# A nanobody against a Flavobacteriales cytidine deaminase

The binder, a nanobody, covers a patch of this cytidine deaminase where strands, loops and a stretch of helix come together, mixing charged and hydrophobic side chains. Every structure and binding outcome here is computed, not measured.

Target sequence: MKKKEINLKFSQGILSEIDQCDQELVNNAIASLKDAYAPYSGFQVGASILLENGEIINGSNQENVAYPSGLCAERVAIFYASSNYPNIRIVKMAISVQAVDFNINDVISPCGACRQVMAEYEENQNHPIQIILHSPNNDILIVDRVQDLLPFMFKSPHLKKH

Starting nanobody: QVQLVESGGGLVQAGGSLRLSCAASESIPDILSMGWFRQAPGPEREFVATIYTDASYRYYRNSVKGRFTISRDNAKNTVYLQMNNMKPEDTAVYYCAASDRLTSDKPERYDYWGQGTQVTVSS

Co-folded model of the target and the binder:
Amino acid sequence: MKKKEINLKFSQGILSEIDQCDQELVNNAIASLKDAYAPYSGFQVGASILLENGEIINGSNQENVAYPSGLCAERVAIFYASSNYPNIRIVKMAISVQAVDFNINDVISPCGACRQVMAEYEENQNHPIQIILHSPNNDILIVDRVQDLLPFMFKSPHLKKH
Amino acid sequence: QVQLVESGGGLVQAGGSLRLSCAASESIPDILSMGWFRQAPGPEREFVATIYTDASYRYYRNSVKGRFTISRDNAKNTVYLQMNNMKPEDTAVYYCAASDRLTSDKPERYDYWGQGTQVTVSS
């Protein structure tokens, strides 16, 4: 068996240290938090997508009493972007979080289901989507592509028949 | 050793146009962002424009938006800055910069810099 390594590169810092265009996208994600529907968890997520044509698409998590029927903010935003701008590449996504019941001190990454959804769209467009993760204390983590969040994504060319 | 080479600087009348180019050496590995910064008399380099090397994203300082266009020759690691409707306040030394990260307006996120080319806009 051969030993192999994957090296994940990321940037870490605070909101004031990142590129100004990225600060603007994070602020849009923060502004989306108020629109979250989170009566079951109290955990609010806002997402903001920058498209290649300059449009910005926002989303917030939408919970459901049947928990599997809920959508994370990332999926709300990316599905809207794909449906309304089907031929426009996604350049970046910023994600912010807050909770009503506790203080969040660390950057929170997307859940595994949302990582797989984002990875599908990144793969389909043949272009990386930069991910900017923001916490309430303004900590920032940036990865340059979704594949860095999910290096062994579920995919098979044989399953994509159309 | 110089790994980024700027060219195209010079003197131009207000309202005129100038095109800068920057060629990156093949020895710079995996460039993901290239951009232009400028320094007028004073202590700091000012962001002008950046482009991701796959040409998917361009970002501009607000004061040059609509007047300047950054572009890239995909085959040659070369970026261009087309500067139209130039104003006296555009007078500066223009520096090309490159990064192995996707970045835009923070000079400290760029690891490779050119020597600079003078651009002077006369009234």

Numbering is sequential along each chain, without an antibody numbering scheme. At the start, the nanobody's CDR2 reaches target H127, K92 and L50, while CDR3 runs along target I18, D19 and Q20. Each variant is made from, and compared with, the incumbent, the best design so far.

## Around target H127 and D19

The variant D54G+L102R is predicted to be strongly destabilizing for binding. No reliable pose emerges. In the incumbent, binder D54 hydrogen-bonds to target H127, while binder L102 lies against target D144 and bonds through its backbone to target Q130. Either mutation could be responsible.

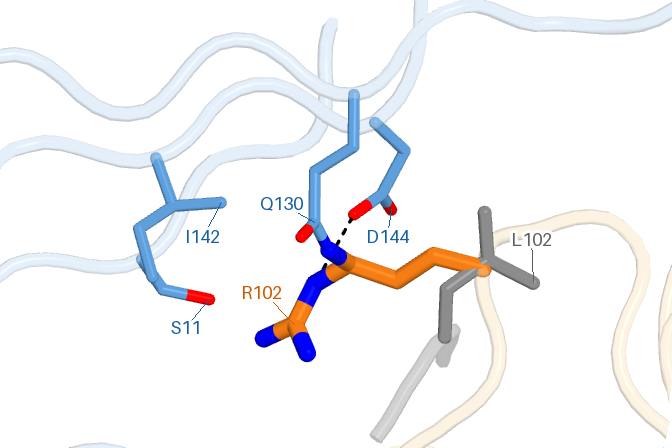
L102R near target S11, Q130, I142 and D144, with the old side chain gray, the new one orange and target residues blue. Here and below, any dashes link polar atoms that lie close in one sampled model; the text follows the consensus of the predictions, so the two can differ.

Against the incumbent, T103R+D105H is expected to bind far more weakly. Both original residues hydrogen-bond to target D19, and the variant cannot be placed with confidence. Arginine beside an aspartate looks attractive, but these larger side chains may not fit.

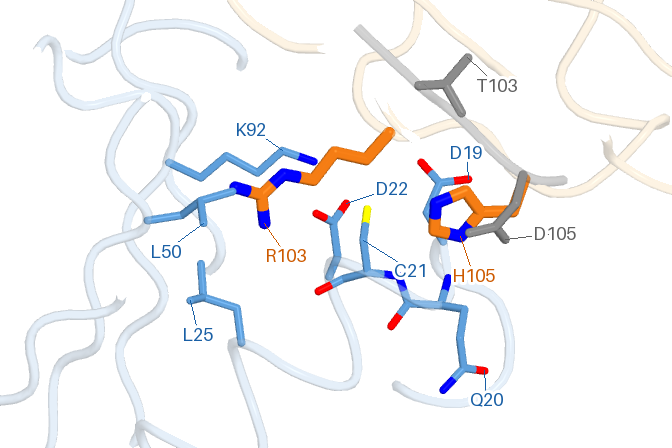
T103R+D105H laid onto the incumbent's pose, near target D19, Q20, C21 and K92.

In the model, L32I+D105Q appears to impair binding severely. Again the pose is uncertain. Binder L32 only grazes target D144, whereas binder D105 bonds to target D19 and the backbone of Q20. That makes D105Q the likelier cause, though it is not isolated.

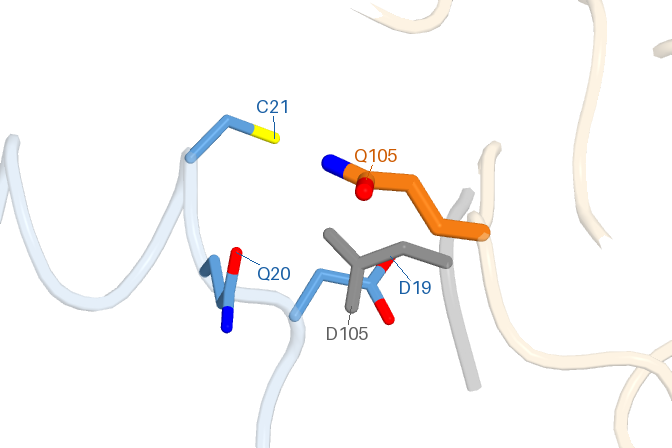
D105Q beside target D19, Q20 and C21.

For T103D, the computed verdict is strongly destabilizing. It leaves no dependable pose. Threonine's hydroxyl can donate a hydrogen bond to target D19, while aspartate cannot and brings a like charge. Together with the arginine variant, this suggests a site for a small, neutral donor.

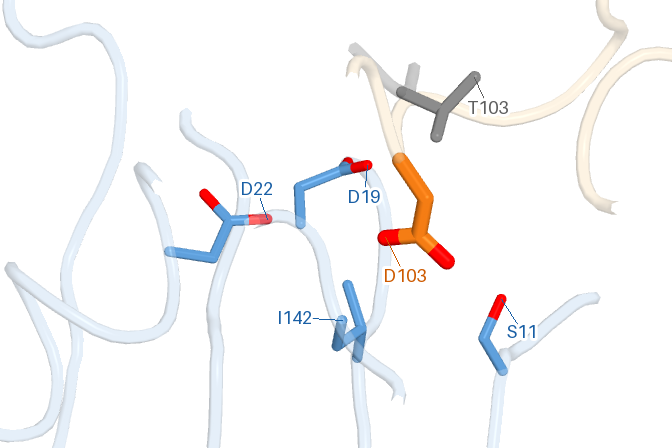
T103D laid onto the incumbent's pose, near target S11, D19, D22 and I142.

D54N+R101G+S104N is predicted to bind about as well as the incumbent, which stays. Binder N54 rests on target H127 without the hydrogen bond, and binder S56 loses that histidine too. Glycine at 101 gives up the contact with target K9. In return, binder N104 keeps its backbone bond to target D19 and touches C21, and binder R109 gains a salt bridge to target D19. Gains and losses may simply cancel.

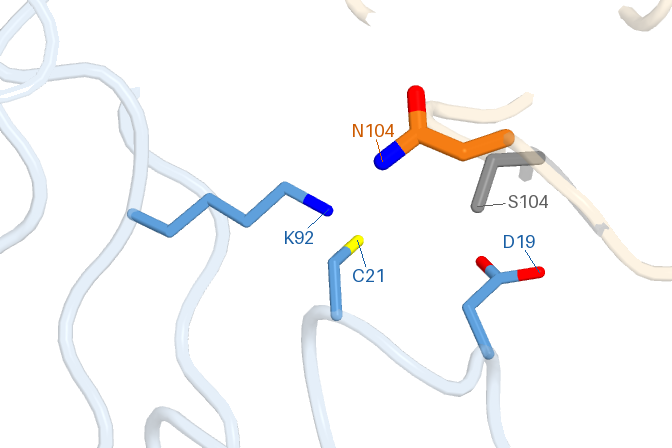
S104N with target D19, C21 and K92.

Modelled alone, D105N appears to damage binding badly. No convincing pose remains. Binder D105 sits close to the like charge of target D19, so a neutral amide might seem helpful, yet every replacement tried at 105 accompanies a lost pose. The carboxylate probably matters as an acceptor for the backbone of target Q20, or in shaping CDR3.

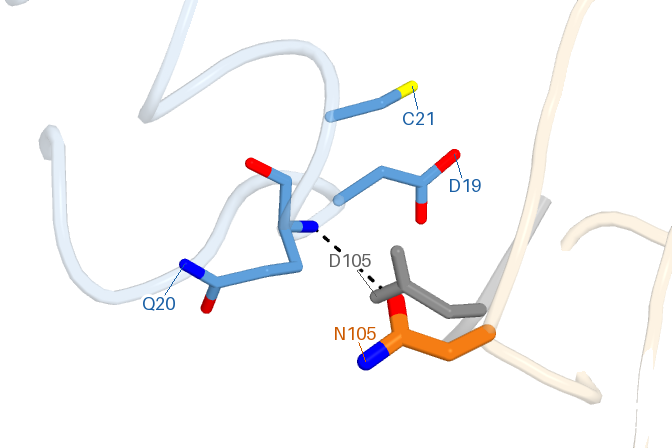
D105N beside target D19, Q20 and C21.

D54G+K106L is predicted to be strongly stabilizing for binding, and becomes the incumbent. Binder G54 trades the hydrogen bond to target H127 for a backbone bond to target R89. Binder S56 also leaves that histidine, and binder A55 and Y57 settle against target E52. Binder L106 keeps the lysine's contacts with target I18 and D19, and a hydrophobic side chain plausibly suits the isoleucine. Neither mutation can take sole credit, but D54G is evidently tolerable, which casts suspicion back on L102R.

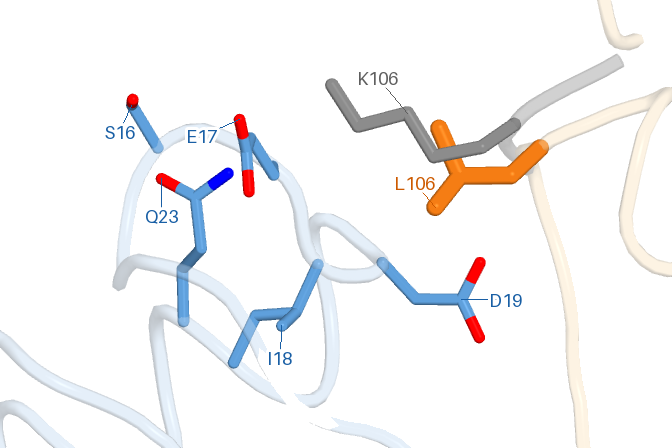
K106L near target E17, I18, D19 and Q23.

## CDR3 against target Q130 and S11

Compared with this incumbent, R101T is expected to bind more tightly, and is carried forward. The arginine merely leans on target D144, whereas threonine hydrogen-bonds to both target Q130 and D144. Binder L102 gains a backbone bond to target K92, and binder L32 reaches target P128. A short polar side chain seems to let the loop seat more closely.

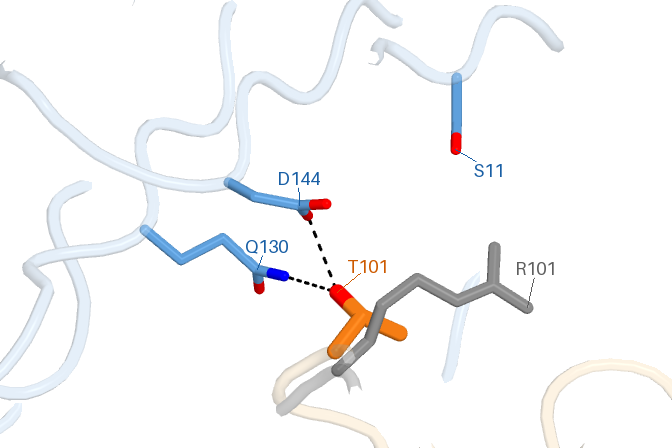
R101T with target S11, Q130 and D144.

L102F appears to impair modelled binding greatly. Leucine fits against target H127 and Q130, with backbone bonds to target K92 and Q130. Phenylalanine retains only target K92 as a partner, and binder T101, L32 and A55 lose contacts too. The ring is probably too bulky, as arginine may have been.

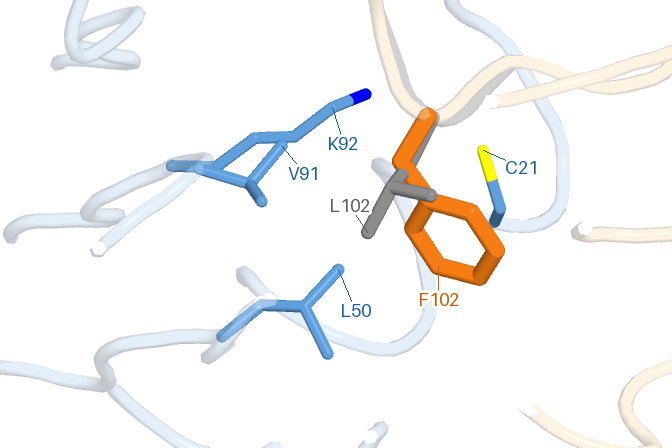
L102F with the old binder laid onto the new pose, near target C21, L50, V91 and K92.

R109I is computed to be strongly destabilizing for binding. The variant has no trustworthy pose. Binder R109 hydrogen-bonds to target S11, which an isoleucine side chain cannot do, although that bond alone hardly explains so large an effect.

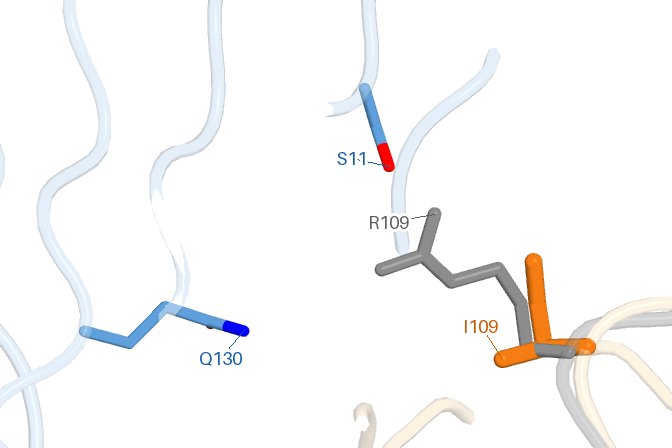
R109I laid onto the incumbent's pose, near target S11 and Q130.

## CDR2 along the target's E52 loop

S56T and the incumbent are predicted to bind about equally, so serine stays. Threonine keeps the backbone-mediated bonds to target E52 and adds another hydrogen bond to it, without evident benefit.

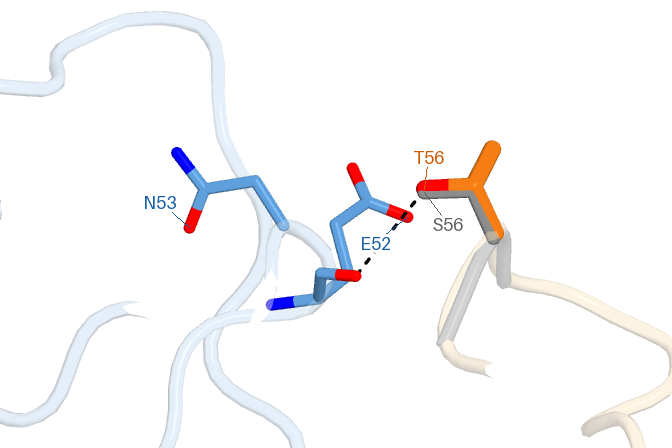
S56T beside target E52 and N53.

The model suggests that A55V enhances binding, and it becomes the incumbent. Alanine touches target E52 and H127, and valine extends that contact to target R89, presumably filling space among their side chains. Binder S56 gains a hydrogen bond to target E52. Binder R109 loses its bond to target S11, so that bond is apparently dispensable.

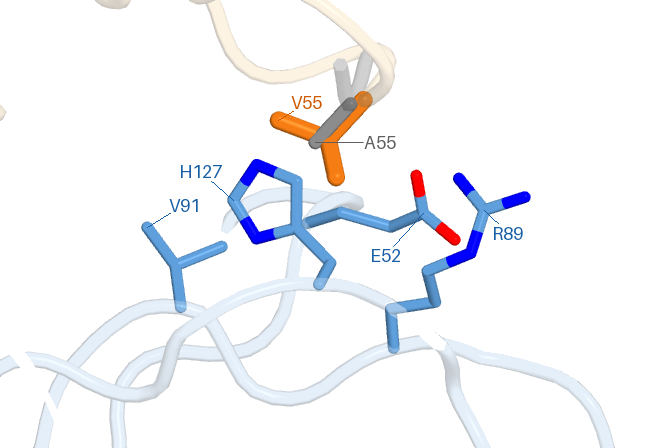
A55V among target E52, R89, V91 and H127.

The prediction for T53Y+Y57R+D100N is strongly destabilizing. The pose shifts. Binder Y53 gives up the backbone bond to target H127, and binder N100 loses the aspartate's salt bridge to target K9. Binder R57 abandons the tyrosine's place on target L50 and E52 for a salt bridge with target E24, while binder Y52 comes off target V91 and K92. The new contacts seem a poor exchange, but the blame cannot be divided.

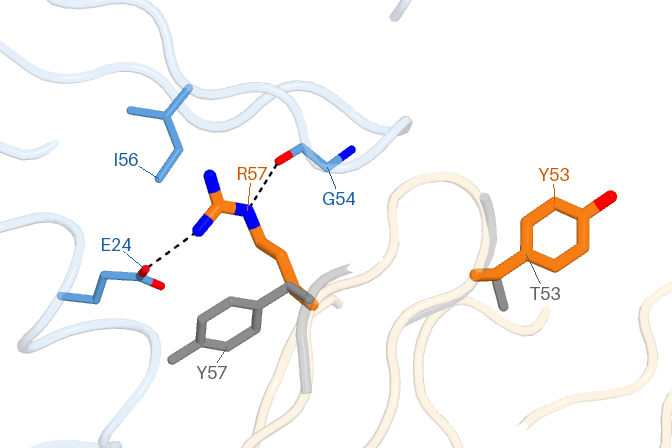
T53Y+Y57R with the old binder laid onto the new pose, near target E24, G54 and I56.

Tried on the V55 background, S56T is again expected to match the incumbent, and is not kept. Both hydroxyl residues now make the same bonds to target E52, so the methyl group seems to add little.

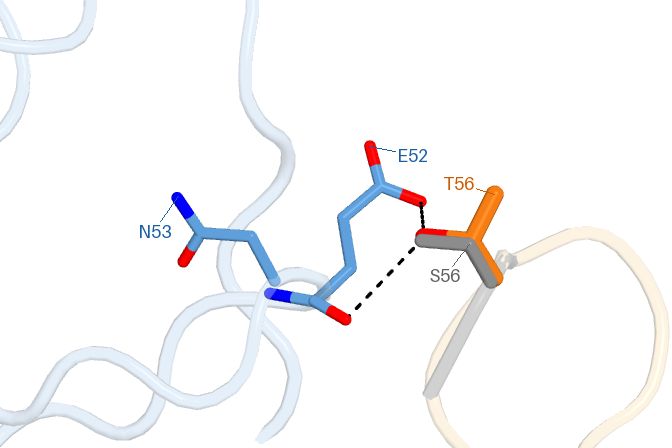
S56T in the V55 background, beside target E52 and N53.

T53R appears to weaken binding in the model. The backbone bond to target H127 survives and the arginine finds no new partner, so the contacts do not explain the loss.

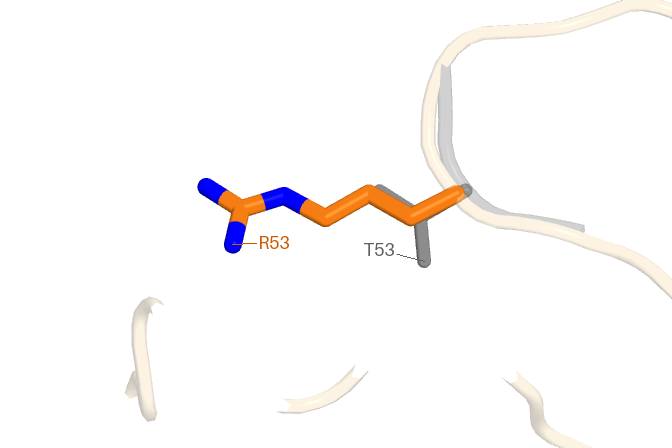
T53R, with no target residue close enough to be drawn.

V55Y+S56R is computed to destabilize binding strongly. Tyrosine loses the valine's place among target E52, R89 and H127. Arginine forfeits the serine's bonds to target E52 and only brushes target E55. Binder T53 and Y57 lose their backbone bonds as well, suggesting that this turn cannot accommodate one or both large side chains.

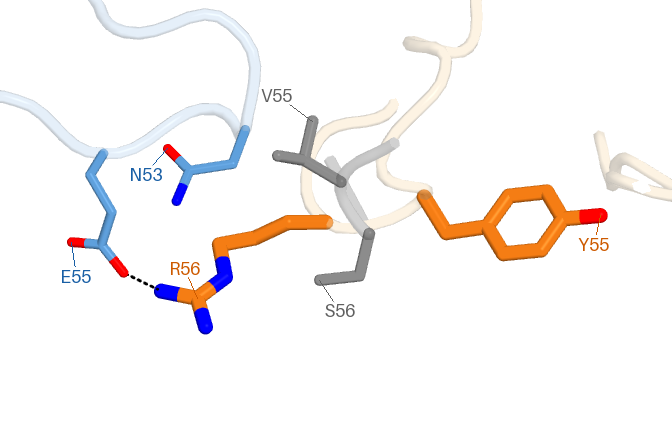
V55Y+S56R with the old binder laid onto the new pose, near target N53 and E55.

Relative to the incumbent, T53I+S56T+Y57F is predicted to bind more tightly, and is adopted. Binder I53 keeps the backbone bond to target H127. Binder F57 preserves the tyrosine's contacts with target L50, E52 and G54, so the phenolic hydroxyl looks unnecessary. Binder T56 now also lies against target E52, and binder V55 reaches target V91. Snugger hydrophobic packing is a plausible explanation. S56T was neutral alone, but no single mutation can be credited.

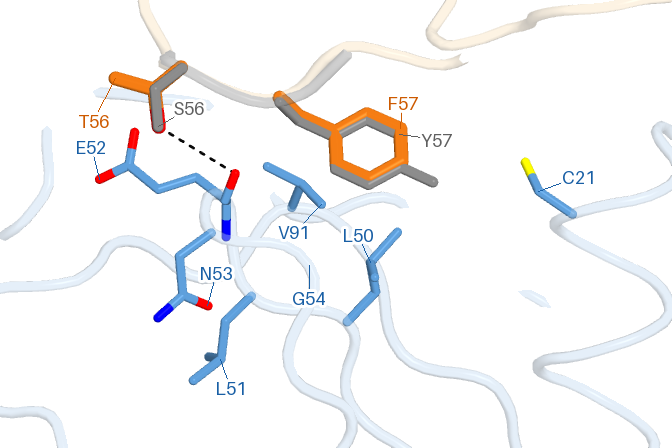
S56T+Y57F near target L50, E52, N53, G54 and V91.

## The assembled interface

The best design overall carries T53I+D54G+A55V+S56T+Y57F+R101T+K106L. Its modelled interface is confident, and it is predicted to bind far better than the starting nanobody.

Final nanobody: QVQLVESGGGLVQAGGSLRLSCAASESIPDILSMGWFRQAPGPEREFVATIYIGVTFRYYRNSVKGRFTISRDNAKNTVYLQMNNMKPEDTAVYYCAASDTLTSDLPERYDYWGQGTQVTVSS

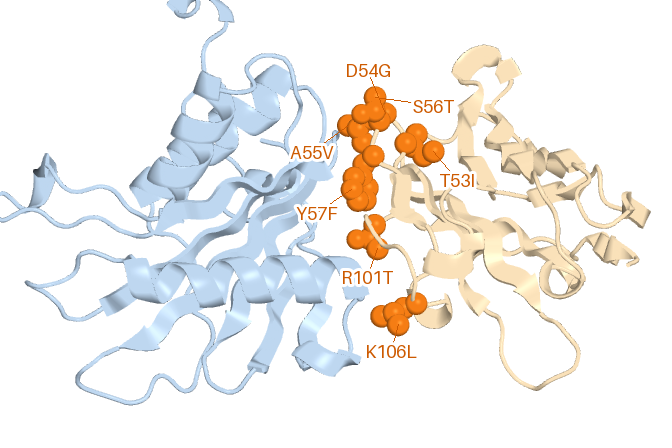
The final complex, with the target pale blue, the binder pale orange and side chains that differ from the start as orange spheres.

## What this target wants

Along the target's E52 loop, the predictions favor a compact CDR2 that bonds largely through its backbone. That means valine at binder 55, serine or threonine at 56, and an aromatic ring at 57 over target L50. Glycine at 54 and isoleucine at 53 belong to favored combinations, though neither is tested alone. Binder Y52 stays on target V91 and K92.

In CDR3, they favor threonine at 101 for target Q130 and D144, and leucine at 102 against target H127 and Q130. Around target D19, they favor keeping binder T103 and D105, despite the apparent charge clash at 105. Leucine at 106 suits target I18, again as part of a combination. Binder R109 is worth retaining, and binder D100 supplies a salt bridge to target K9.

The models argue against an acid at 103, an amide at 105, phenylalanine at 102, isoleucine at 109 and arginine at 53. Bulky residues at 55 and 56 together also fare poorly. Every variant that introduces an arginine is predicted to bind worse, so on this surface close fit looks a better guide than adding opposite charges.